Q: The target is an HTH lysR-type domain-containing protein from Bacilli: MSLSKLEYFVSVAELSSFTQAAKRHYISQTAISQQIASLEKELSIKLFDRTVNPIKLTEAGAVFYKDVQAMLSQYQNAIKKRSISIKIKIAS

The starting nanobody, numbered sequentially, is: QVQLVESGGGLVQAGGSLRLSCAASGSISYILSDGWYRQAPGKQRELVAAIMLFSGANYADSVKGRFTLSRDNAKNTVYLQMNSLKPEDTAVYYCNVHNGKEYWGQGTQVTVSS

Here is the predicted structure of the unmutated complex.
């Protein structure tokens, strides 16, 4: 399981849209849809109800969403406690 | 509620440098992404640079190699180092943060004179 899949999952949940989440992450809608489907397969859980518009979390998806939010919070706290400055540089 | 405070804008001659800062404060449990957008008069707001939590950083093609995005996680502050500035970089620069909701700063003016 890659942490990027969790990042994508949270974005789709927040925006209720694969297309808008894909735009935010600068990837195709097909790519983000495949990443979410892969996550659902790894967990053996359906996270989204795709039969409604806008899409929404399933009950299991809503529980997982809260767990992921808590995990992200703990990750951020761990980085703050170490007082680490993270610089990301991408040369063109 | 998240509050964003931008600083570091101003007037600079072409070829010069500026460093923008955006400090996020308030009830922040995590940040999924943060970065900078800009809007020139008569134009649409466009991405300049953003850092995703795990997926890396993205830069507009027009700023690659000249601008560097960095983050101080202890201070919840993101920086934009802008080098080799051009008159076409003149715009209002807005900080943008996602933490389950989307937040925007009030903007800081960057003016690059020839």
């Amino acid at each position: 399981m890659s942490l990027s899949k969790l990042e994508y999952f949270v974005s789709v949940a927040e925006l209720s849209s694969f297309t808008q989440a894909a735009k935010r992450h600068y990837i195709s809608q097909t790519a983000i849809s495949q990443q979410i489907a892969s996550l659902e397969k790894e967990l053996s859980i359906k996270l989204f109800d795709r039969t409604v518009n806008p899409i929404k979390l399933t009950e299991a998806g809503a529980v997982f969403y809260k767990d992921v939010q808590a995990m992200l919070s703990q990750y951020q706290n761990a980085i703050k406690k170490r007082s680490i400055s993270i610089k990301i540089k991408i040369a063109s | 509620q998240v509050q964003l405070v931008e600083s570091g804008g101003g007037l600079v001659q072409a070829g010069g440098s500026l460093r923008l800062s955006c400090a996020a404060s308030g009830s922040i449990s995590y940040i999924l992404s943060d970065g900078w957008y800009r809007q020139a008069p008569g134009k649409q707001r466009e991405l300049v640079a953003a850092i995703m939590l795990f997926s890396g950083a993205n830069y507009a093609d027009s700023v690659k190699g000249r601008f560097t995005l960095s983050r101080d996680n202890a201070k919840n502050t993101v920086y934009l180092q802008m080098n080799s500035l051009k008159p076409e970089d003149t715009a209002v620069y807005y900080c943008n943060v996602h933490n389950g909701k989307e937040y925007w700063g009030q903007g800081t003016q960057v003016t690059v004179s020839s």

A: All structures and outcomes here are computed predictions, untested by experiment.

Q: What does glutamine in place of the nanobody's Glu102, in CDR3, do?

A: It is computed to be unfavorable. Neither the mutant nor the starting design, our reference, has a reliable pose, so contacts cannot explain why.

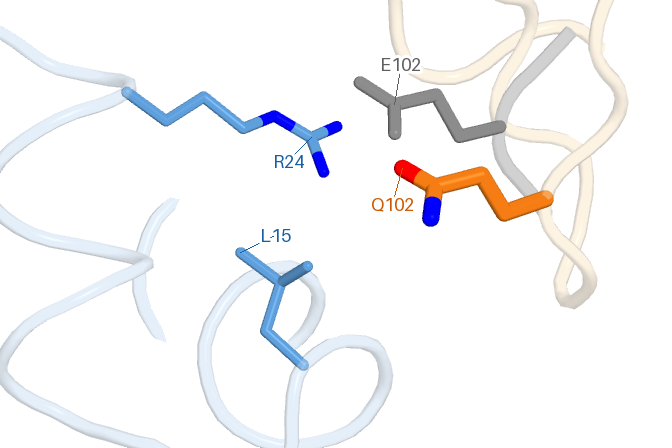
Glutamine in place of Glu102, with the old side chain gray, the new orange, and target Leu15 and Arg24 blue. Only one of the repeated predictions is pictured each time, with dashes for its possible hydrogen bonds; only those that persist from model to model count as bonds in the text.

Q: And alanine in place of Phe54 with leucine in place of Ala57, both in CDR2?

A: The pair is expected to reduce affinity. The binding position remains uncertain.

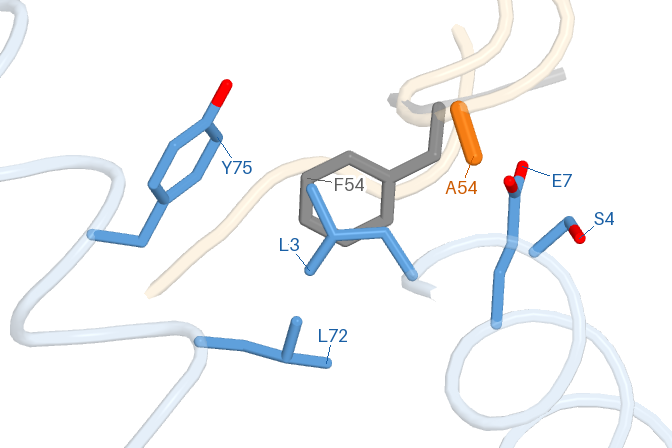
Alanine in place of Phe54, with target Leu3, Leu72 and Tyr75.

Q: Asparagine in place of Gly100, in CDR3?

A: This is computed to be unfavorable, again without dependable contacts to interpret.

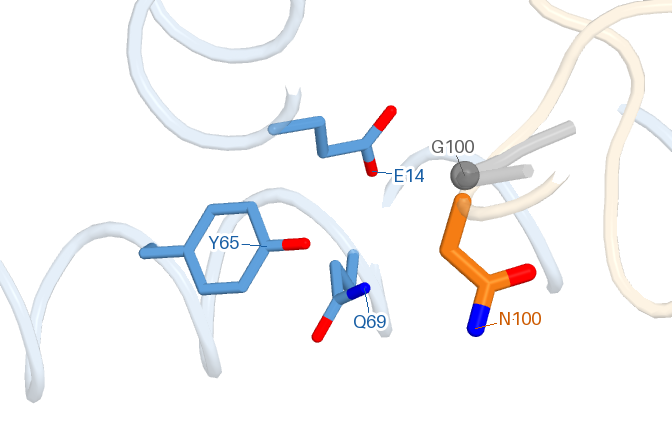
Asparagine in place of Gly100, with target Glu14 and Tyr65.

Q: What about tyrosine in place of Phe54 with lysine in place of Glu102?

A: Reduced affinity is expected. Adding a hydroxyl and reversing a charge leave the pose unresolved.

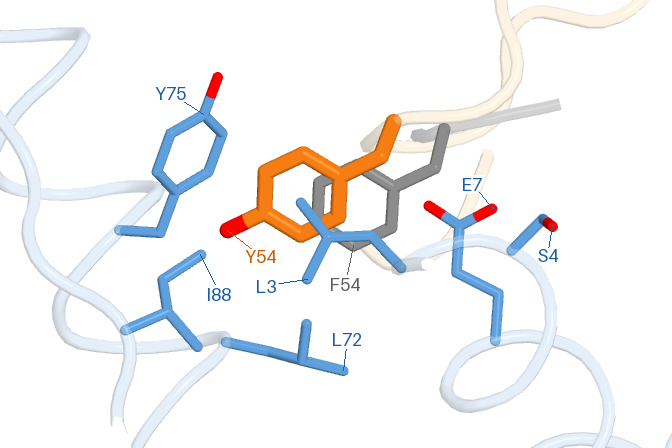
Tyrosine in place of Phe54, with target Leu3, Leu72 and Tyr75.

Q: Arginine in place of CDR1's Tyr30, and asparagine in place of CDR2's Ser55?

A: Together they are computed to be unfavorable. With no convincing placement, the starting design remains the reference.

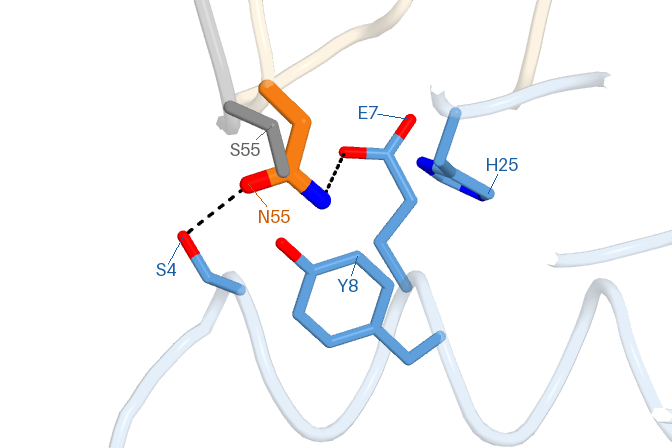
Asparagine in place of Ser55, with target Glu7 and His25.

Q: How about tryptophan in place of CDR2's Tyr59, with serine in place of CDR3's Asn99?

A: This mutant is expected to enhance affinity and becomes the reference. A credible pose emerges, with Trp59 against the target's Ile90, a sensible hydrophobic pairing. Ser99 has no consistent target contact, but neither replacement can be credited alone.

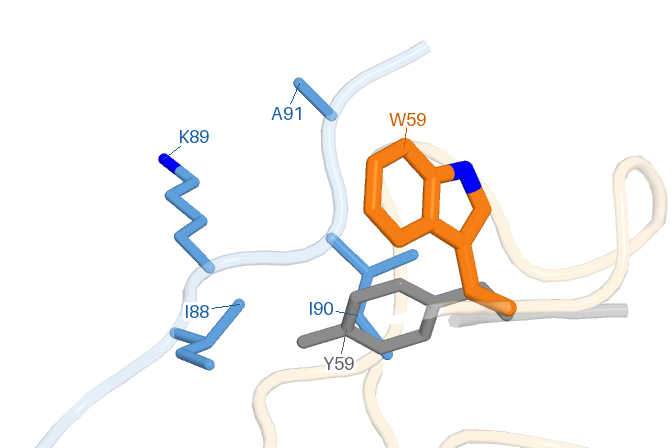
Tryptophan in place of Tyr59, with target Ile88 and Ile90.

Q: From there, aspartate in place of Ser55 and methionine in place of Asn58, in CDR2?

A: They are expected to reduce affinity, and the pose becomes uncertain. In the reference, Ser55 hydrogen-bonds to the target's Glu7 and His25, while Asn58 rests on its Tyr26. Aspartate might repel Glu7, though methionine could also contribute.

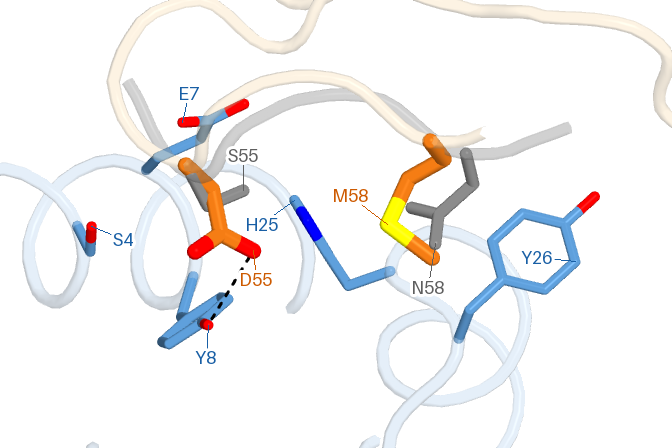
Aspartate in place of Ser55 and methionine in place of Asn58, with target Glu7, His25 and Tyr26.

Q: What does glutamine in place of Glu102 do in this reference?

A: Here it is computed to be favorable, and it is kept. Glutamate had no stable contact, whereas the neutral glutamine lies against the target's Leu15 and Arg24, hydrogen-bonding to the latter. The nanobody's His98 also gains a hydrogen bond to target Glu14. A replacement's value evidently depends on its background.

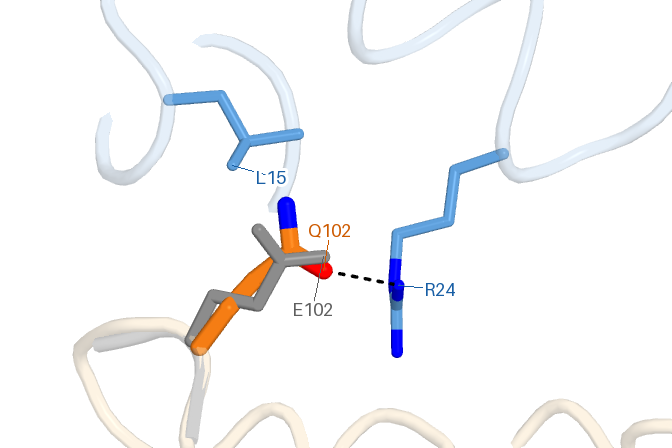
Glutamine in place of Glu102, with target Leu15 and Arg24.

Q: Valine in place of Tyr30, together with aspartate in place of Gly100?

A: That is expected to reduce affinity sharply, and no reliable pose survives. Tyr30 had packed against the target's Val10, Gln69 and Leu72 and hydrogen-bonded to its Glu14 and Gln69. Gly100's backbone also bonded to that glutamate. Valine lacks tyrosine's reach and hydroxyl, and aspartate brings a like charge toward Glu14, so either could be responsible.

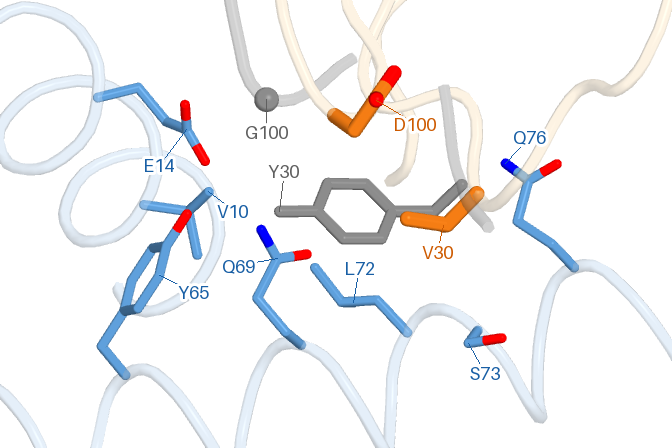
Valine in place of Tyr30 and aspartate in place of Gly100, with target Glu14, Gln69 and Leu72.

Q: And leucine in place of His98, in CDR3?

A: A large enhancement in affinity is expected, making this the reference. Leucine gives up histidine's contacts with target Ser11 and Glu14 but still packs against Leu15 and Arg24. Their hydrocarbon portions probably suit a nonpolar neighbor. The nanobody's Tyr30 and Tyr37 gain hydrogen bonds to target Tyr65 and Arg24 respectively, while its Gln102 loses the bond to Arg24.

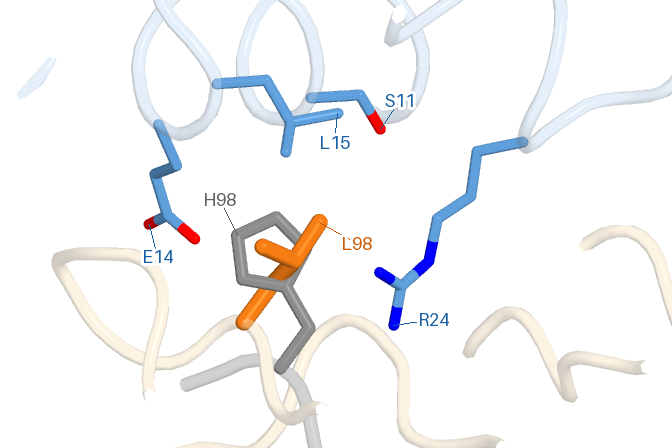
Leucine in place of His98, with target Glu14, Leu15 and Arg24.

Q: Threonine in place of CDR1's Asp34, with glycine in place of Asn58?

A: The combination is computed to be favorable, and both carry forward. Threonine, like aspartate, only grazes target Arg24. Glycine surrenders asparagine's hydrogen bond to that arginine's backbone and most of its packing on target His25 and Tyr26. However, the nanobody's Ser33 gains a backbone hydrogen bond to Arg24, and its Leu47 and Val48 engage Tyr26. The pair may let these surfaces settle together.

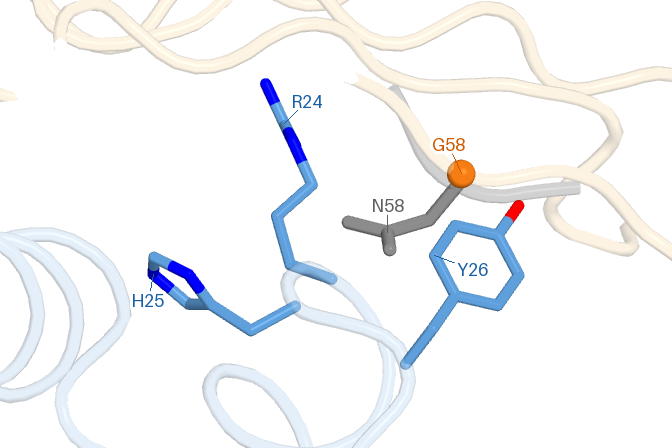
Glycine in place of Asn58, with target Arg24, His25 and Tyr26.

Q: What about lysine in place of Ser55 and leucine in place of Ala57?

A: Affinity is expected to be reduced. Despite its positive charge, lysine loses serine's hydrogen bonds to target Glu7 and finds no lasting partner. Leucine meets target Ile88, whereas alanine met Ile90. New backbone bonds between the framework and the target's tail suggest a shifted pairing, which apparently fails to compensate.

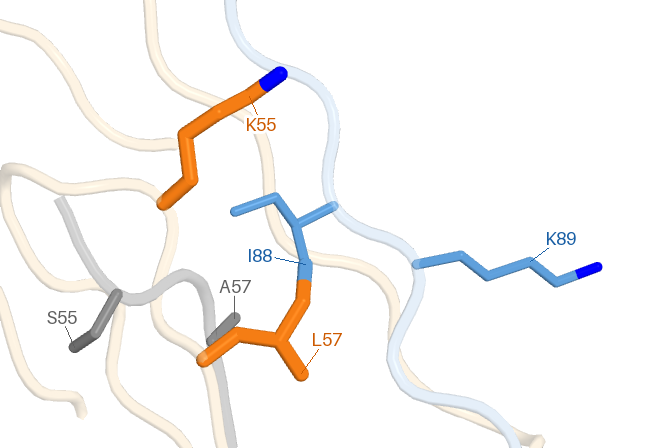
Lysine in place of Ser55 and leucine in place of Ala57, with target Ile88 and Lys89 and the old binder overlaid on the new pose.

Q: Arginine in place of CDR1's Ser33, plus proline in place of CDR2's Ala50?

A: These are computed to be strongly unfavorable, leaving no trustworthy pose. Ser33 had hydrogen-bonded to target Arg24 through both backbone and side chain, while Ala50 brushed target Arg24 and Tyr26. A second arginine could crowd and repel the first, or proline could distort the nanobody's backbone.

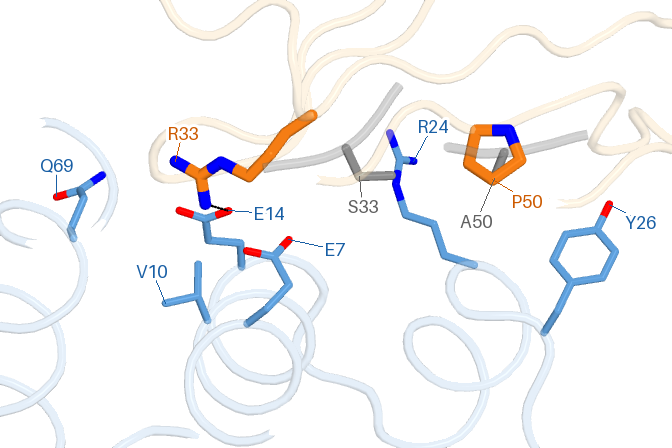
Arginine in place of Ser33 and proline in place of Ala50, with target Arg24 and Tyr26.

Q: Phenylalanine in place of Gln102?

A: It is expected to reduce affinity. Both side chains touch target Leu15, but the nanobody's Tyr30, Leu98 and Ser99 lose contacts with target Tyr65, Arg24 and Glu14 respectively. The bulky ring may displace its neighbors.

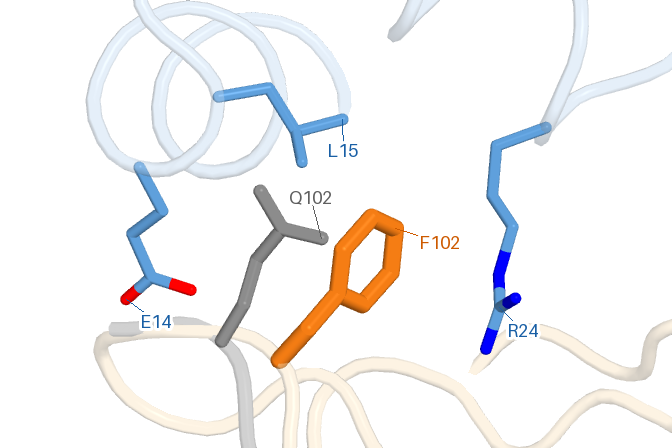
Phenylalanine in place of Gln102, with target Glu14, Leu15 and Arg24.

Q: And tyrosine in place of Trp59?

A: This reversion is computed to be neutral, so the reference stands. Tryptophan's packing against target Ile90 and Ser92 gives way to a glancing contact with target Tyr26. That packing seems dispensable in this background.

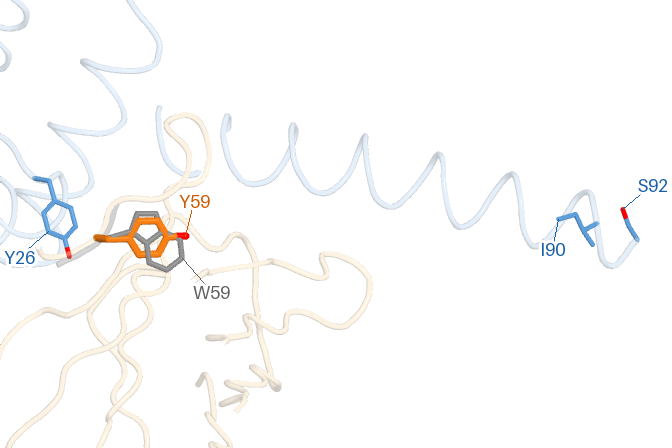
Tyrosine in place of Trp59, with target Tyr26, Ile90 and Ser92.

Q: Leucine in place of Phe54?

A: Essentially unchanged affinity is expected. Leucine preserves the packing against the target's Leu3, Glu7, Leu72 and Tyr75, and the backbone hydrogen bond to Glu7. This largely hydrophobic patch apparently needs no aromatic ring.

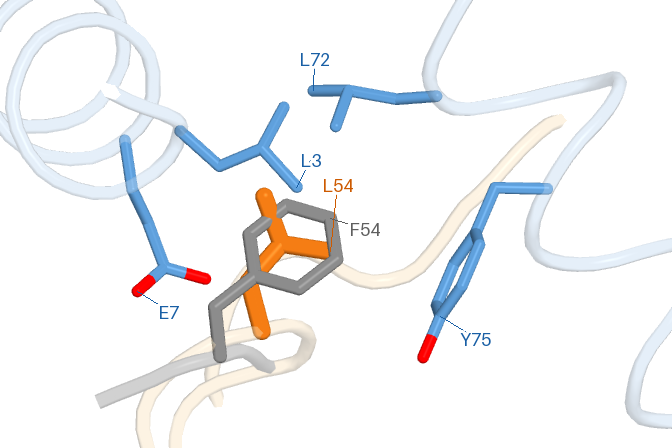
Leucine in place of Phe54, with target Leu3, Glu7, Leu72 and Tyr75.

Q: Tryptophan in place of Phe54?

A: That too is computed to be neutral, and phenylalanine stays. The larger ring keeps the same contacts and reaches target Met71, suggesting room for extra bulk but little reward.

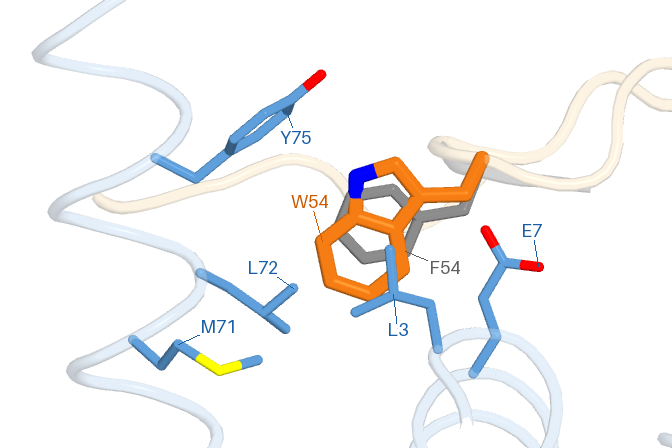
Tryptophan in place of Phe54, with target Met71, Leu72 and Tyr75.

Q: Tryptophan in place of CDR1's Gly35, with tyrosine in place of Trp59?

A: A steep reduction in affinity is expected. Tyr59 again loses the packing on target Ile90 and Ser92, but that replacement alone was neutral, which implicates Trp35. It presses against target Arg24, which glycine only skimmed, and the nanobody's Ser33 and Leu47 lose contacts with that arginine. Crowding is the likely cause.

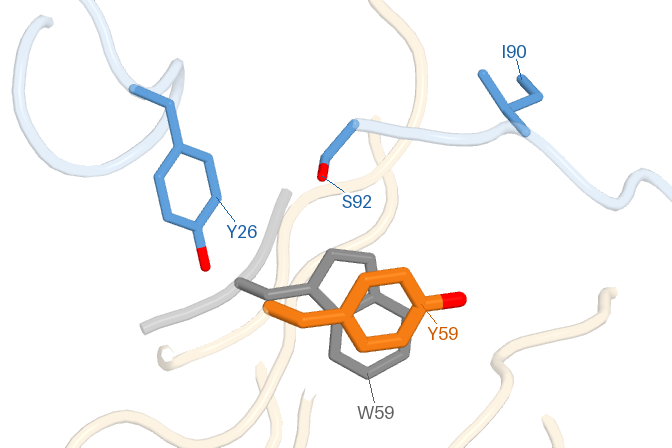
Tyrosine in place of Trp59, with target Tyr26, Ile90 and Ser92.

Q: Which design is best overall?

A: The reference carrying Thr34, Gly58, Trp59, Leu98, Ser99 and Gln102, expected to enhance affinity greatly over the start: QVQLVESGGGLVQAGGSLRLSCAASGSISYILSTGWYRQAPGKQRELVAAIMLFSGAGWADSVKGRFTLSRDNAKNTVYLQMNSLKPEDTAVYYCNVLSGKQYWGQGTQVTVSS

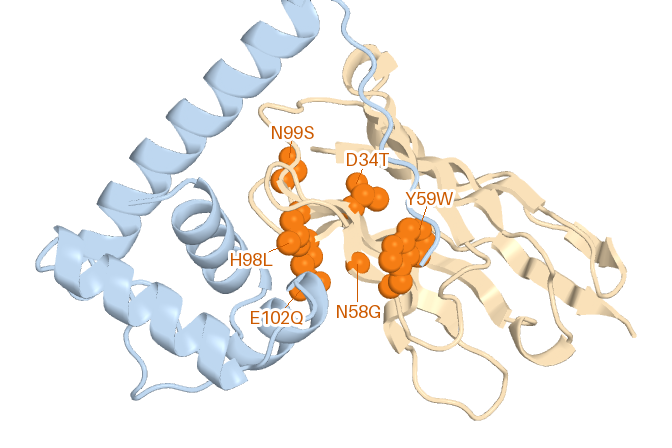
The final complex, target pale blue and nanobody pale orange, with changed side chains as orange spheres.

Q: What does this target want from a binder?

A: The predictions favor surrounding the target's Arg24 with hydrogen-bonding partners, the binder's Ser33, Tyr37 and Asn96, while leaving space at binder position 35. Against target Leu15, they favor nonpolar leucine at binder position 98 and glutamine, rather than glutamate or phenylalanine, at 102.

The target's acidic residues take hydrogen bonds: Glu14 from the binder's Tyr30 and the backbone of Ser99 and Gly100, and Glu7 from its Ser55 and neighboring backbone. Binder position 54 accepts phenylalanine, leucine or tryptophan against target Leu3, Leu72 and Tyr75. The framework pairs backbone to backbone with the target's tail, and binder position 59 tolerates tryptophan or tyrosine.

The predictions disfavor bulk or positive charge crowding target Arg24, acidic side chains near its Glu7 or Glu14, and losing the binder's Tyr30 or Ser55, although these warnings rest on paired replacements.